The starting design is a nanobody modelled against the bacterial S-adenosylmethionine decarboxylase proenzyme, where it lies across two helical stretches and the neighbouring loops. Every structure and every effect on binding described here is computed, not measured.

Target sequence: MNSLGRHILAEFYECDPAMLNDPAATERAMNEAAEVSGATIVQSVFHMFSPYGVSGVVVVAESHLAVHTWPEYGFAAVDYFTCGEVDVGAAIRWLEERFGAGRVTSREIERGALGVFGQGPGSGERAGVLAGPGNGEETR

Starting nanobody: QVQLQESGGGLVQAGGSLRLSCVASGRTSVIRLMVWFRQAPGKERKFVAAISGDLTLYAESVKGRFTISRDNAKNTVHLQMNSLKPEDTAVYYCHSQDFESRKNYWGKGTQVTVSS

The predicted pose of the binder on its target:
């Protein structure tokens, strides 16, 4: 990884609308996904919208997972931002089953590409030199 | 509070079988999901299998060879490992989270060593 973290954006299509409009079930599914990935769960907060839809976040020690559901389209958008060693693929496969998704796509975005992480010739290393005292680590 | 204890690890030849058990004690009524992870020396911990109610999930590397099951009466989860390969060598951990308090519980792990 040549960045501070990675952000996986997952799209779940053809889901069970009743599941996506159930805040307790959605919260449970998202917490289970975090657990399956090996993340350390801190807390979660979920909100149901009227007349339909759930939005929520699971705070983990390795960063977070978030979801917003559109039961009227059978669609859920999930993101998993992590700086740690978690199995995001396992989380996505768990949610595919729990949401009853017919099709899932995902993409990964690097976060915190501070220009020094391998953007230049011969530098794939941590951006310690550019992340000086203002960022806390390089006290030179 | 919940305590998890794994057993059933050991040394086995490639192609052999082992059955791991994870016994939960304490306030076990709050446990819904049970997960097996494994960790080889110097490697990150990896998902192996999970069970919650009627849903099971397996890592691709073990699908078809490992079977997770649960005995609710005994608060025990089993991992039946068949056709073992040297790459299955690792410490195997069971894990669960208290649904209400969100506390994480880990077993101490059990070593599985598969020799060629």
């Amino acid at each position: 990884m040549n960045s501070l973290g990675r952000h996986i954006l997952a799209e779940f299509y053809e889901c069970d609308p009743a599941m996506l409009n159930d805040p307790a079930a959605t919260e449970r599914a998202m917490n289970e996904a975090a657990e399956v990935s090996g993340a350390t769960i801190v807390q979660s907060v979920f909100h149901m919208f009227s007349p339909y839809g759930v939005s929520g976040v699971v705070v983990v020690a390795e960063s977070h997972l978030a979801v917003h559901t559109w039961p009227e389209y059978g669609f859920a958008a999930v993101d998993y931002f992590t700086c740690g060693e978690v199995d995001v693929g396992a989380a996505i496969r768990w949610l595919e089953e729990r949401f009853g998704a017919g099709r899932v796509t995902s993409r990964e975005i690097e976060r915190g590409a501070l220009g020094v992480f391998g953007q230049g010739p011969g530098s794939g290393e941590r951006a310690g030199v550019l992340a000086g005292p203002g960022n806390g680590e390089e006290t030179r | 509070q919940v305590q998890l204890q794994e057993s059933g690890g050991g040394l086995v030849q490639a192609g052999g079988s082992l059955r791991l058990s994870c016994v939960a004690s304490g306030r076990t009524s709050v446990i819904r999901l049970m997960v097996w992870f494994r960790q080889a020396p110097g490697k990150e911990r990896k998902f192996v299998a999970a069970i919650s109610g009627d849903l099971t999930l397996y890592a691709e590397s073990v699908k078809g060879r490992f079977t997770i099951s649960r005995d609710n009466a005994k608060n025990t989860v089993h991992l039946q490992m068949n056709s073992l390969k040297p790459e299955d060598t690792a410490v195997y951990y069971c894990h669960s989270q208290d649904f209400e308090s969100r506390k994480n519980y880990w077993g101490k792990g059990t070593q599985v060593t598969v020799s060629s």

Residues are numbered sequentially along each chain, without an antibody scheme. The binder's Leu33 in CDR1 joins Ala50, Ser52, Leu55 and Leu57 in CDR2 around the target's Trp94. CDR3 hydrogen-bonds to target Glu35, while the framework's Phe37 and Phe47 cover the nearby surface. Each variant is made from the best design so far, the parent, and compared with it.

## L33A

The binder's Leu33 rests among target Glu32, Glu35, Val36 and Trp94. What happens when L33A trims it to a methyl group?

Prediction: The modelled interface deteriorates sharply, and no reliable pose emerges. Alanine is probably too short to fill the space between the helices, so leucine stays.

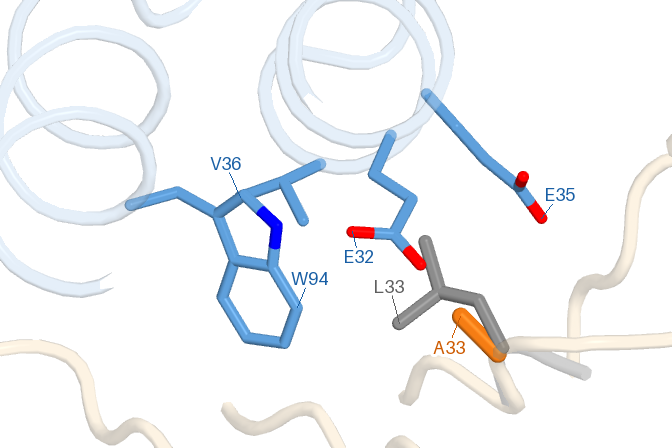
L33A laid onto the parent's pose, with the old side chain gray, the new one orange, and target Glu32, Glu35, Val36 and Trp94 blue. Dashes in these pictures mark polar contacts in a single prediction; the text goes by what most predictions agree on, which may be fewer bonds.

## F99V

In CDR3, Phe99 leans against target Arg28. How does a smaller hydrophobic residue fare in F99V?

Prediction: The modelled interface deteriorates, and the swap is dropped. Val99 makes no lasting contact, presumably because it lacks the reach and flat face that let a ring lie along arginine.

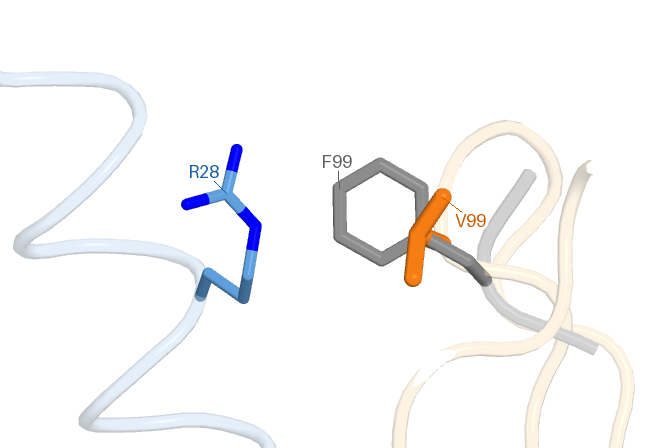
F99V beside target Arg28.

## R102K

Arg102 in CDR3 forms a salt bridge with target Glu27, touches Gln43 and hydrogen-bonds to Ser44. What follows when R102K keeps the charge but changes its shape?

Prediction: The modelled interface improves, making this variant the parent. Lys102 gives up the salt bridge and hydrogen bond and lies along target Ile41, Val42 and Gln43. Its slender chain may fit that stretch well enough to outweigh the lost polar bonds.

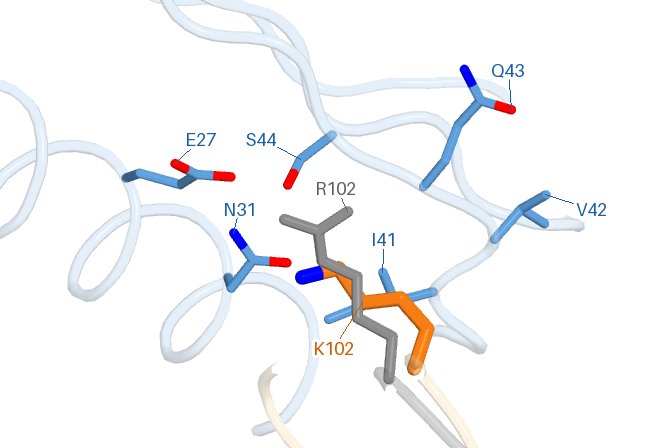
R102K with target Glu27, Asn31, Ile41, Val42, Gln43 and Ser44.

## D98M

Asp98, also in CDR3, has no consistent contact with the target. Does D98M make a difference?

Prediction: It does: the modelled interface deteriorates, and aspartate is retained. Met98 finds no partner either, so contacts do not explain the result. An effect on the loop's shape is one possibility.

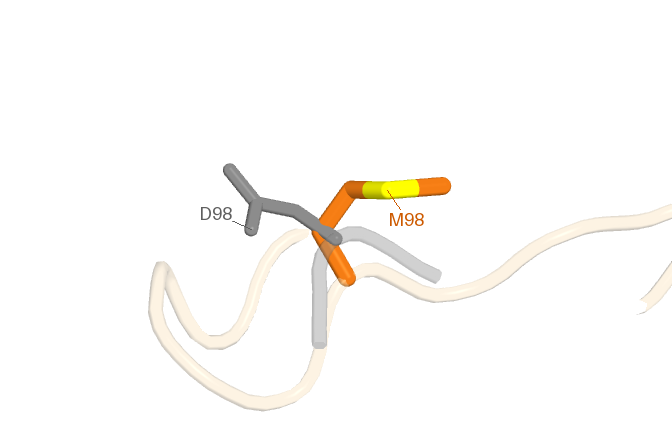
D98M, with no target residue close enough to draw.

## L33F+S52N+L55I

The binder's Leu33, Ser52 and Leu55 all touch target Trp94, and the serine also hydrogen-bonds to target Glu32 and Arg98. How does the site respond to three chemically related replacements, L33F+S52N+L55I?

Prediction: The modelled interface deteriorates greatly, leaving no dependable pose, and the parent stands. The fit around the tryptophan may be sensitive to shape, though no single swap can be blamed.

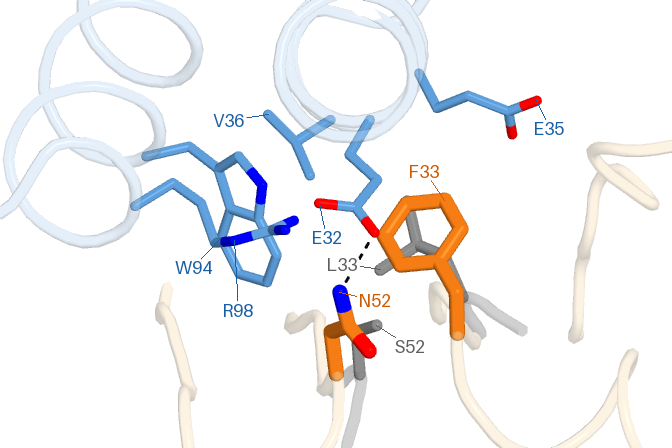
L33F and S52N with target Glu32, Glu35, Val36, Trp94 and Arg98.

## R32V+L33K+Y58W

The binder's Arg32 sits against the like-charged target Arg28, its Leu33 lies between the helices, and its Tyr58 makes a backbone hydrogen bond to target Arg93. What is the net effect of R32V+L33K+Y58W?

Prediction: There is a large deterioration in the modelled interface, and the binder cannot be placed with confidence. Putting a charge in leucine's partly hydrophobic site is a plausible cause, but the swaps are not separated here. None is kept.

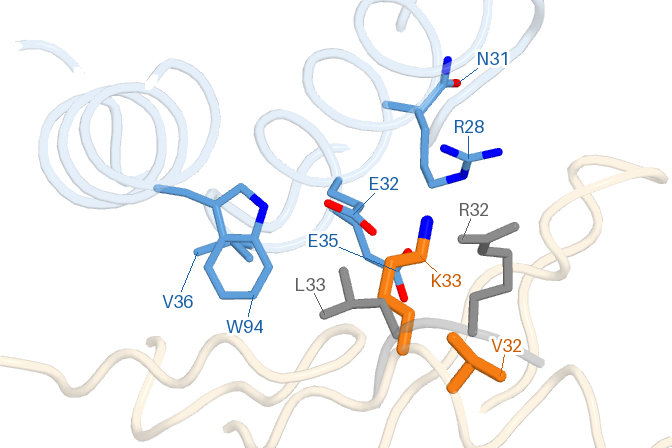
L33K and R32V laid onto the parent's pose, with target Arg28, Asn31, Glu32, Glu35, Val36 and Trp94.

## L55S

Leu55 in CDR2 nestles against target Trp94, Glu97 and Arg98. With two charged neighbours, how does this position take the polar swap L55S?

Prediction: The modelled interface deteriorates severely, with no trustworthy pose, so leucine remains. Charged residues have hydrocarbon stems, and together with the tryptophan these probably form a surface that serine is too small and polar to cover.

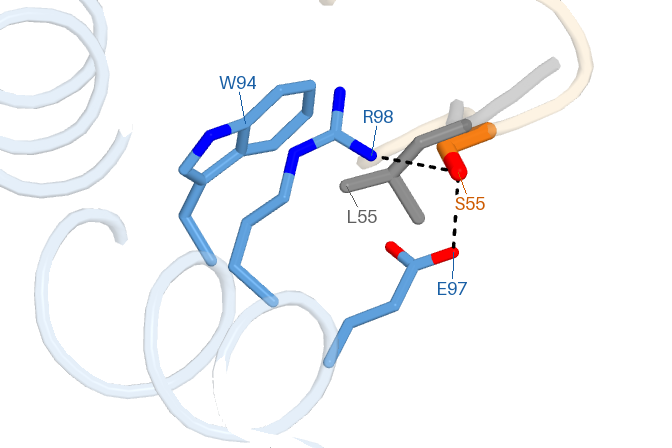
L55S with target Trp94, Glu97 and Arg98.

## L33R

The binder's Leu33 touches two target acids, Glu32 and Glu35, as well as Val36 and Trp94. What does a positive charge do here in L33R?

Prediction: The modelled interface deteriorates steeply and no pose is convincing, so the swap is discarded. Since alanine also fares badly, the position seems to need a hydrophobic group of about leucine's size, whatever charges lie nearby.

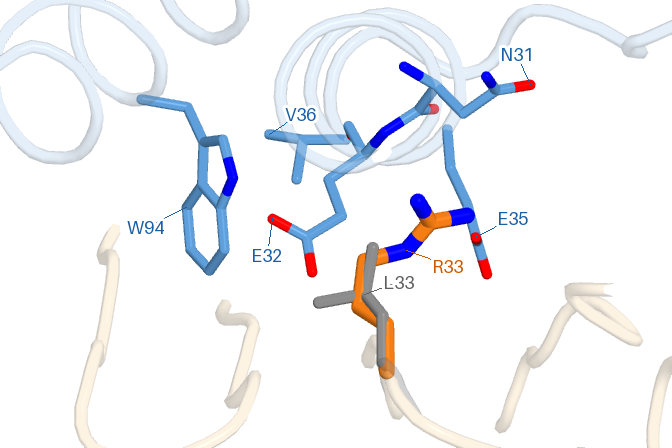
L33R laid onto the parent's pose, with target Asn31, Glu32, Glu35, Val36 and Trp94.

## S96N+Q97H+N104L

In CDR3, Gln97 touches target Glu35 and Ile41, with a backbone hydrogen bond to the former. The binder's Ser96 just grazes Glu35, and its Asn104 brushes target Thr40 and Ile41. Where does S96N+Q97H+N104L lead?

Prediction: The modelled interface deteriorates heavily, and the parent is unchanged. Without a reliable pose there are no new contacts to interpret. The swaps may together disturb how CDR3 meets the target.

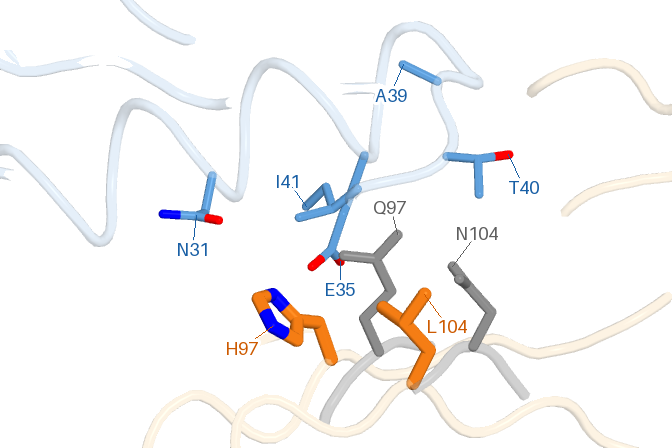
Q97H and N104L with target Asn31, Glu35, Ala39, Thr40 and Ile41.

## R32S+S52Y+L57Y

The binder's Arg32 adjoins target Arg28. In CDR2, Ser52 bonds to target Glu32 and Arg98 beside Trp94, and Leu57 covers target Ala90, Arg93 and Trp94. What comes of removing a charge and adding two rings with R32S+S52Y+L57Y?

Prediction: The modelled interface deteriorates by a wide margin, with the binder's placement uncertain, and all three swaps are dropped. Crowding around Trp94 is a reasonable guess, although this variant cannot establish it.

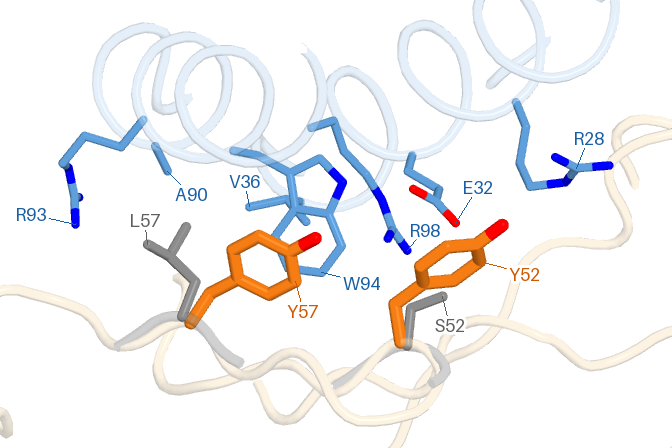
L57Y and S52Y laid onto the parent's pose, with target residues including Glu32, Ala90, Arg93, Trp94 and Arg98.

## R32E

Arg32 in CDR1 still lies against target Arg28. What happens when R32E, on its own, reverses the binder's charge there?

Prediction: The modelled interface improves, and the swap joins R102K in the parent. The binder's new Glu32 forms a salt bridge with Arg28, so the likely explanation is that a repulsion has become an attraction.

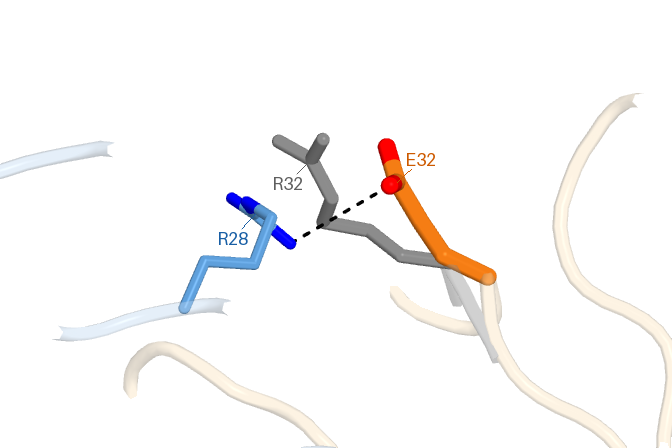
R32E beside target Arg28.

## S52A+Q97Y+N104P

The binder's Ser52 hydrogen-bonds to target Glu32 and Arg98. Its Gln97 and Asn104 both bond to the backbone of target Ile41, and Gln97 also has a backbone bond to target Glu35. How does S52A+Q97Y+N104P, which replaces all three polar side chains, compare?

Prediction: With these swaps the modelled interface improves, and all are carried forward. Those hydrogen bonds disappear: Ala52 rests on target Trp94, Tyr97 lies against Glu35 and Ile41, and Pro104 has no persistent contact. Elsewhere, binder Phe99 trades target Glu27 for Glu32, Leu33 loses target Val36, and His95 fits less closely against Glu35 while keeping its hydrogen bond.

Nonpolar contact may be worth more here than hydrogen bonds that water could also supply, but the credit belongs to the set.

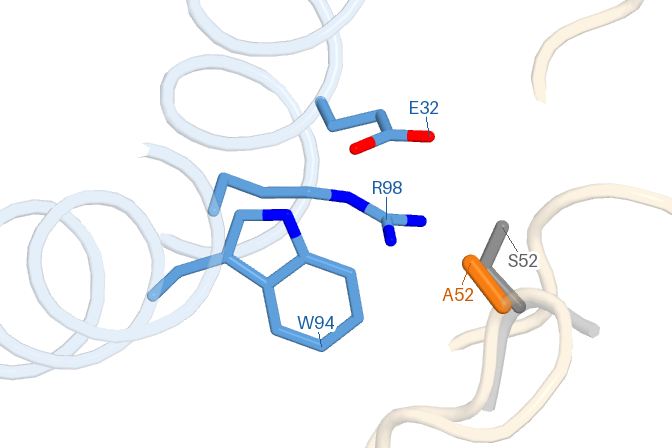
S52A with target Glu32, Trp94 and Arg98.

## H95N

His95, at the base of CDR3, hydrogen-bonds to target Glu35. Asparagine can donate such a bond too, so what does H95N do?

Prediction: The modelled interface deteriorates drastically, no credible pose remains, and histidine stays. The shorter amide may fail to reach Glu35, or the ring may be needed to support the loop.

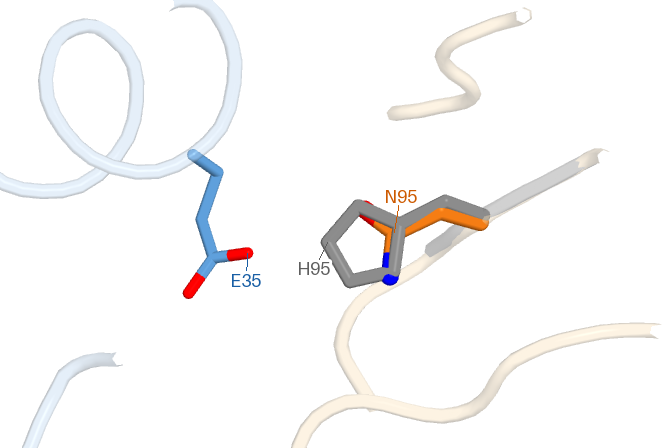
H95N laid onto the parent's pose, with target Glu35.

## V30D+I31L+K103E

Val30 and Ile31 in CDR1 and Lys103 in CDR3 have no regular target partners. Does the more negative binder made by V30D+I31L+K103E behave differently?

Prediction: The modelled interface holds about level, and the parent is kept. None of the new residues engages the target. Binder Phe99 gains contact with target Asn31 and Lys102 forms a salt bridge with target Glu27, while binder Glu32 loses its bridge to Arg28 and binder Val35 parts from target Val36. These shifts may roughly cancel.

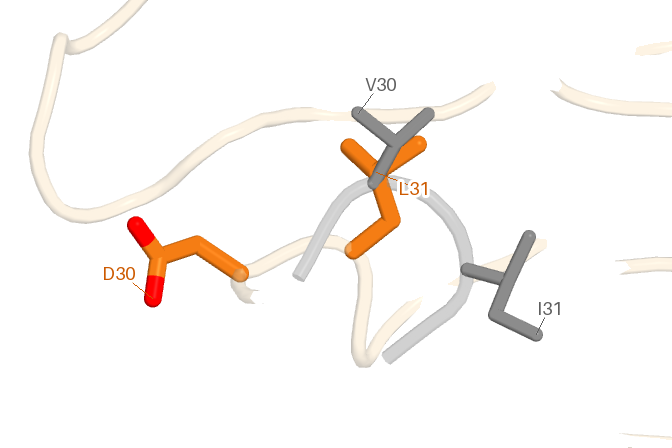
V30D and I31L, with the parent laid onto the new pose and no target residue close enough to draw.

## T28I

Thr28 in CDR1 makes no sustained contact with the target. What does a more hydrophobic side chain bring in T28I?

Prediction: The modelled interface is essentially unchanged, and the swap is not adopted. Ile28 also stays clear of the target, which probably explains the indifference.

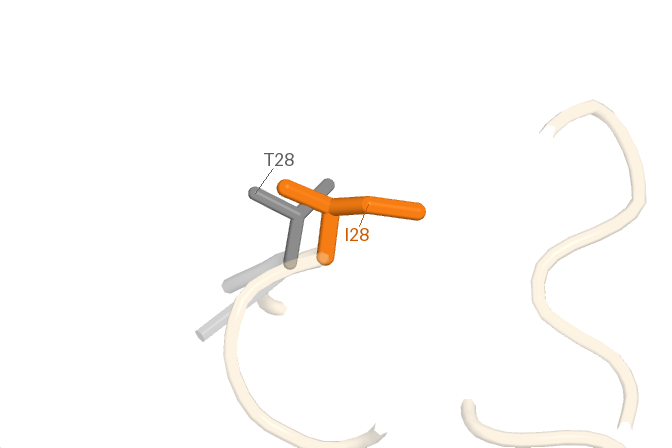
T28I, with no target residue near enough to show.

## A50V

Ala50 in CDR2 sets its methyl group against target Trp94. What happens when A50V adds two carbons?

Prediction: The modelled interface deteriorates sharply, so alanine is retained. Val50 touches target Val36 and Trp94, and binder Phe99 picks up target Asn31. However, binder Leu33 loses Trp94 and binder Val35 loses Val36. The branched side chain seems to win its space by displacing its neighbours.

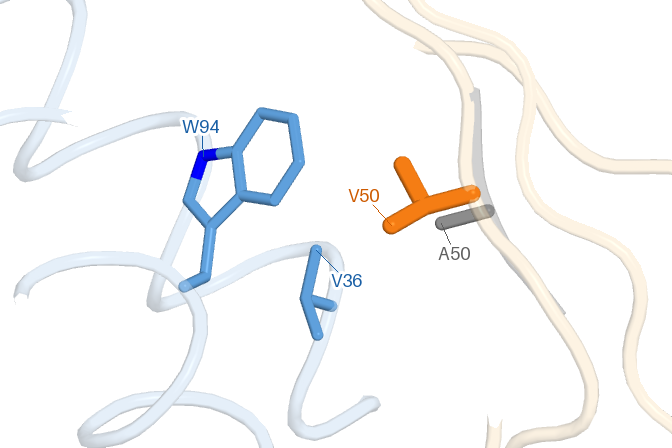
A50V with target Val36 and Trp94.

## L55M

The binder's Leu55 still meets target Trp94, Glu97 and Arg98. How does a longer, more flexible side chain perform in L55M?

Prediction: There is little change in the modelled interface, and the parent stays. Met55 touches the same residues. Set beside the serine result, this suggests that hydrophobic bulk matters here more than leucine's exact shape.

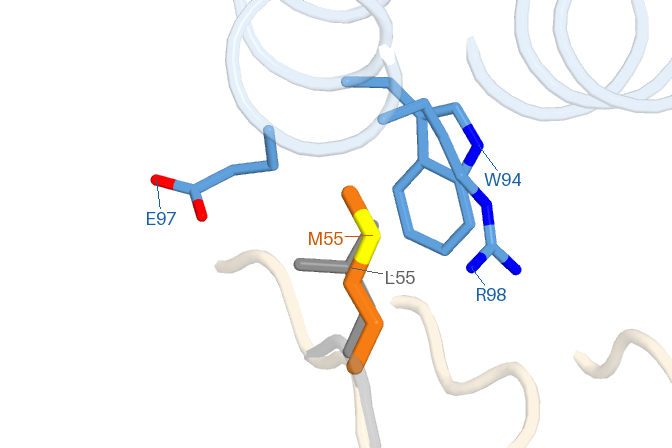
L55M with target Trp94, Glu97 and Arg98.

## Y58F

Tyr58 in CDR2 makes a backbone hydrogen bond to target Arg93. Does removing its hydroxyl with Y58F matter?

Prediction: The modelled interface stays much the same, and tyrosine is kept. Phe58 makes the same bond, as expected for an interaction that does not use the hydroxyl.

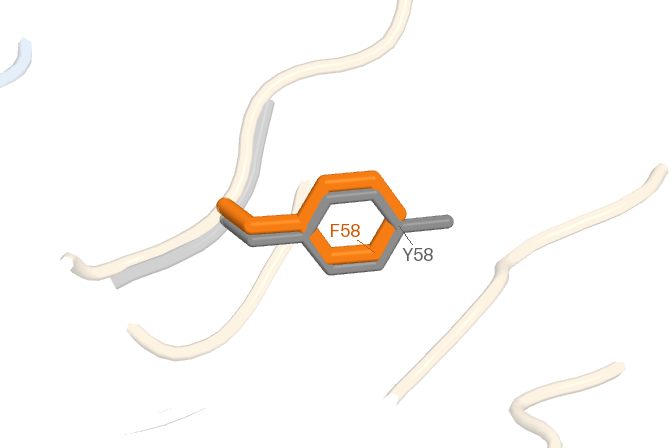
Y58F, with no target residue drawn.

## The resulting design

The best design carries R32E+S52A+Q97Y+R102K+N104P. Its modelled interface improves greatly on that of the start and is predicted with confidence.

Final nanobody: QVQLQESGGGLVQAGGSLRLSCVASGRTSVIELMVWFRQAPGKERKFVAAIAGDLTLYAESVKGRFTISRDNAKNTVHLQMNSLKPEDTAVYYCHSYDFESKKPYWGKGTQVTVSS

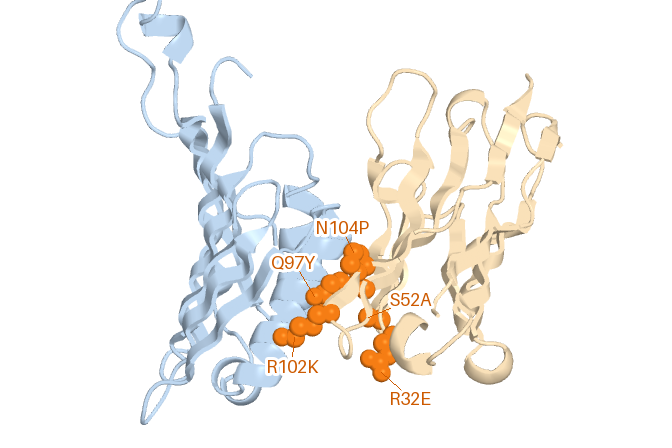
The final complex, with the target pale blue, the binder pale orange and the side chains that differ from the start as orange spheres.

## What does this target want from a binder?

The predictions favor a closely fitted hydrophobic rim around target Trp94. On the binder, that means leucine at 33, alanine at 50, a small residue at 52, and leucine or methionine at 55. Leu57 and the framework's Phe37 and Phe47 extend the surface, though none is tested alone. Position 58 bonds through the backbone and accepts tyrosine or phenylalanine.

Around that core, they favor binder His95 as the partner for target Glu35, with glutamate at binder position 32 and phenylalanine at 99 meeting target Arg28. Lysine is preferred to arginine at binder position 102. Tyr97 against target Glu35 and Ile41 is supported only in combination with Ala52 and Pro104.

They disfavor shrinking or charging binder Leu33, enlarging Ala50, making position 55 small and polar, and shortening His95 or Phe99. Even the binder's Asp98, which has no lasting target contact, is better kept than swapped for methionine.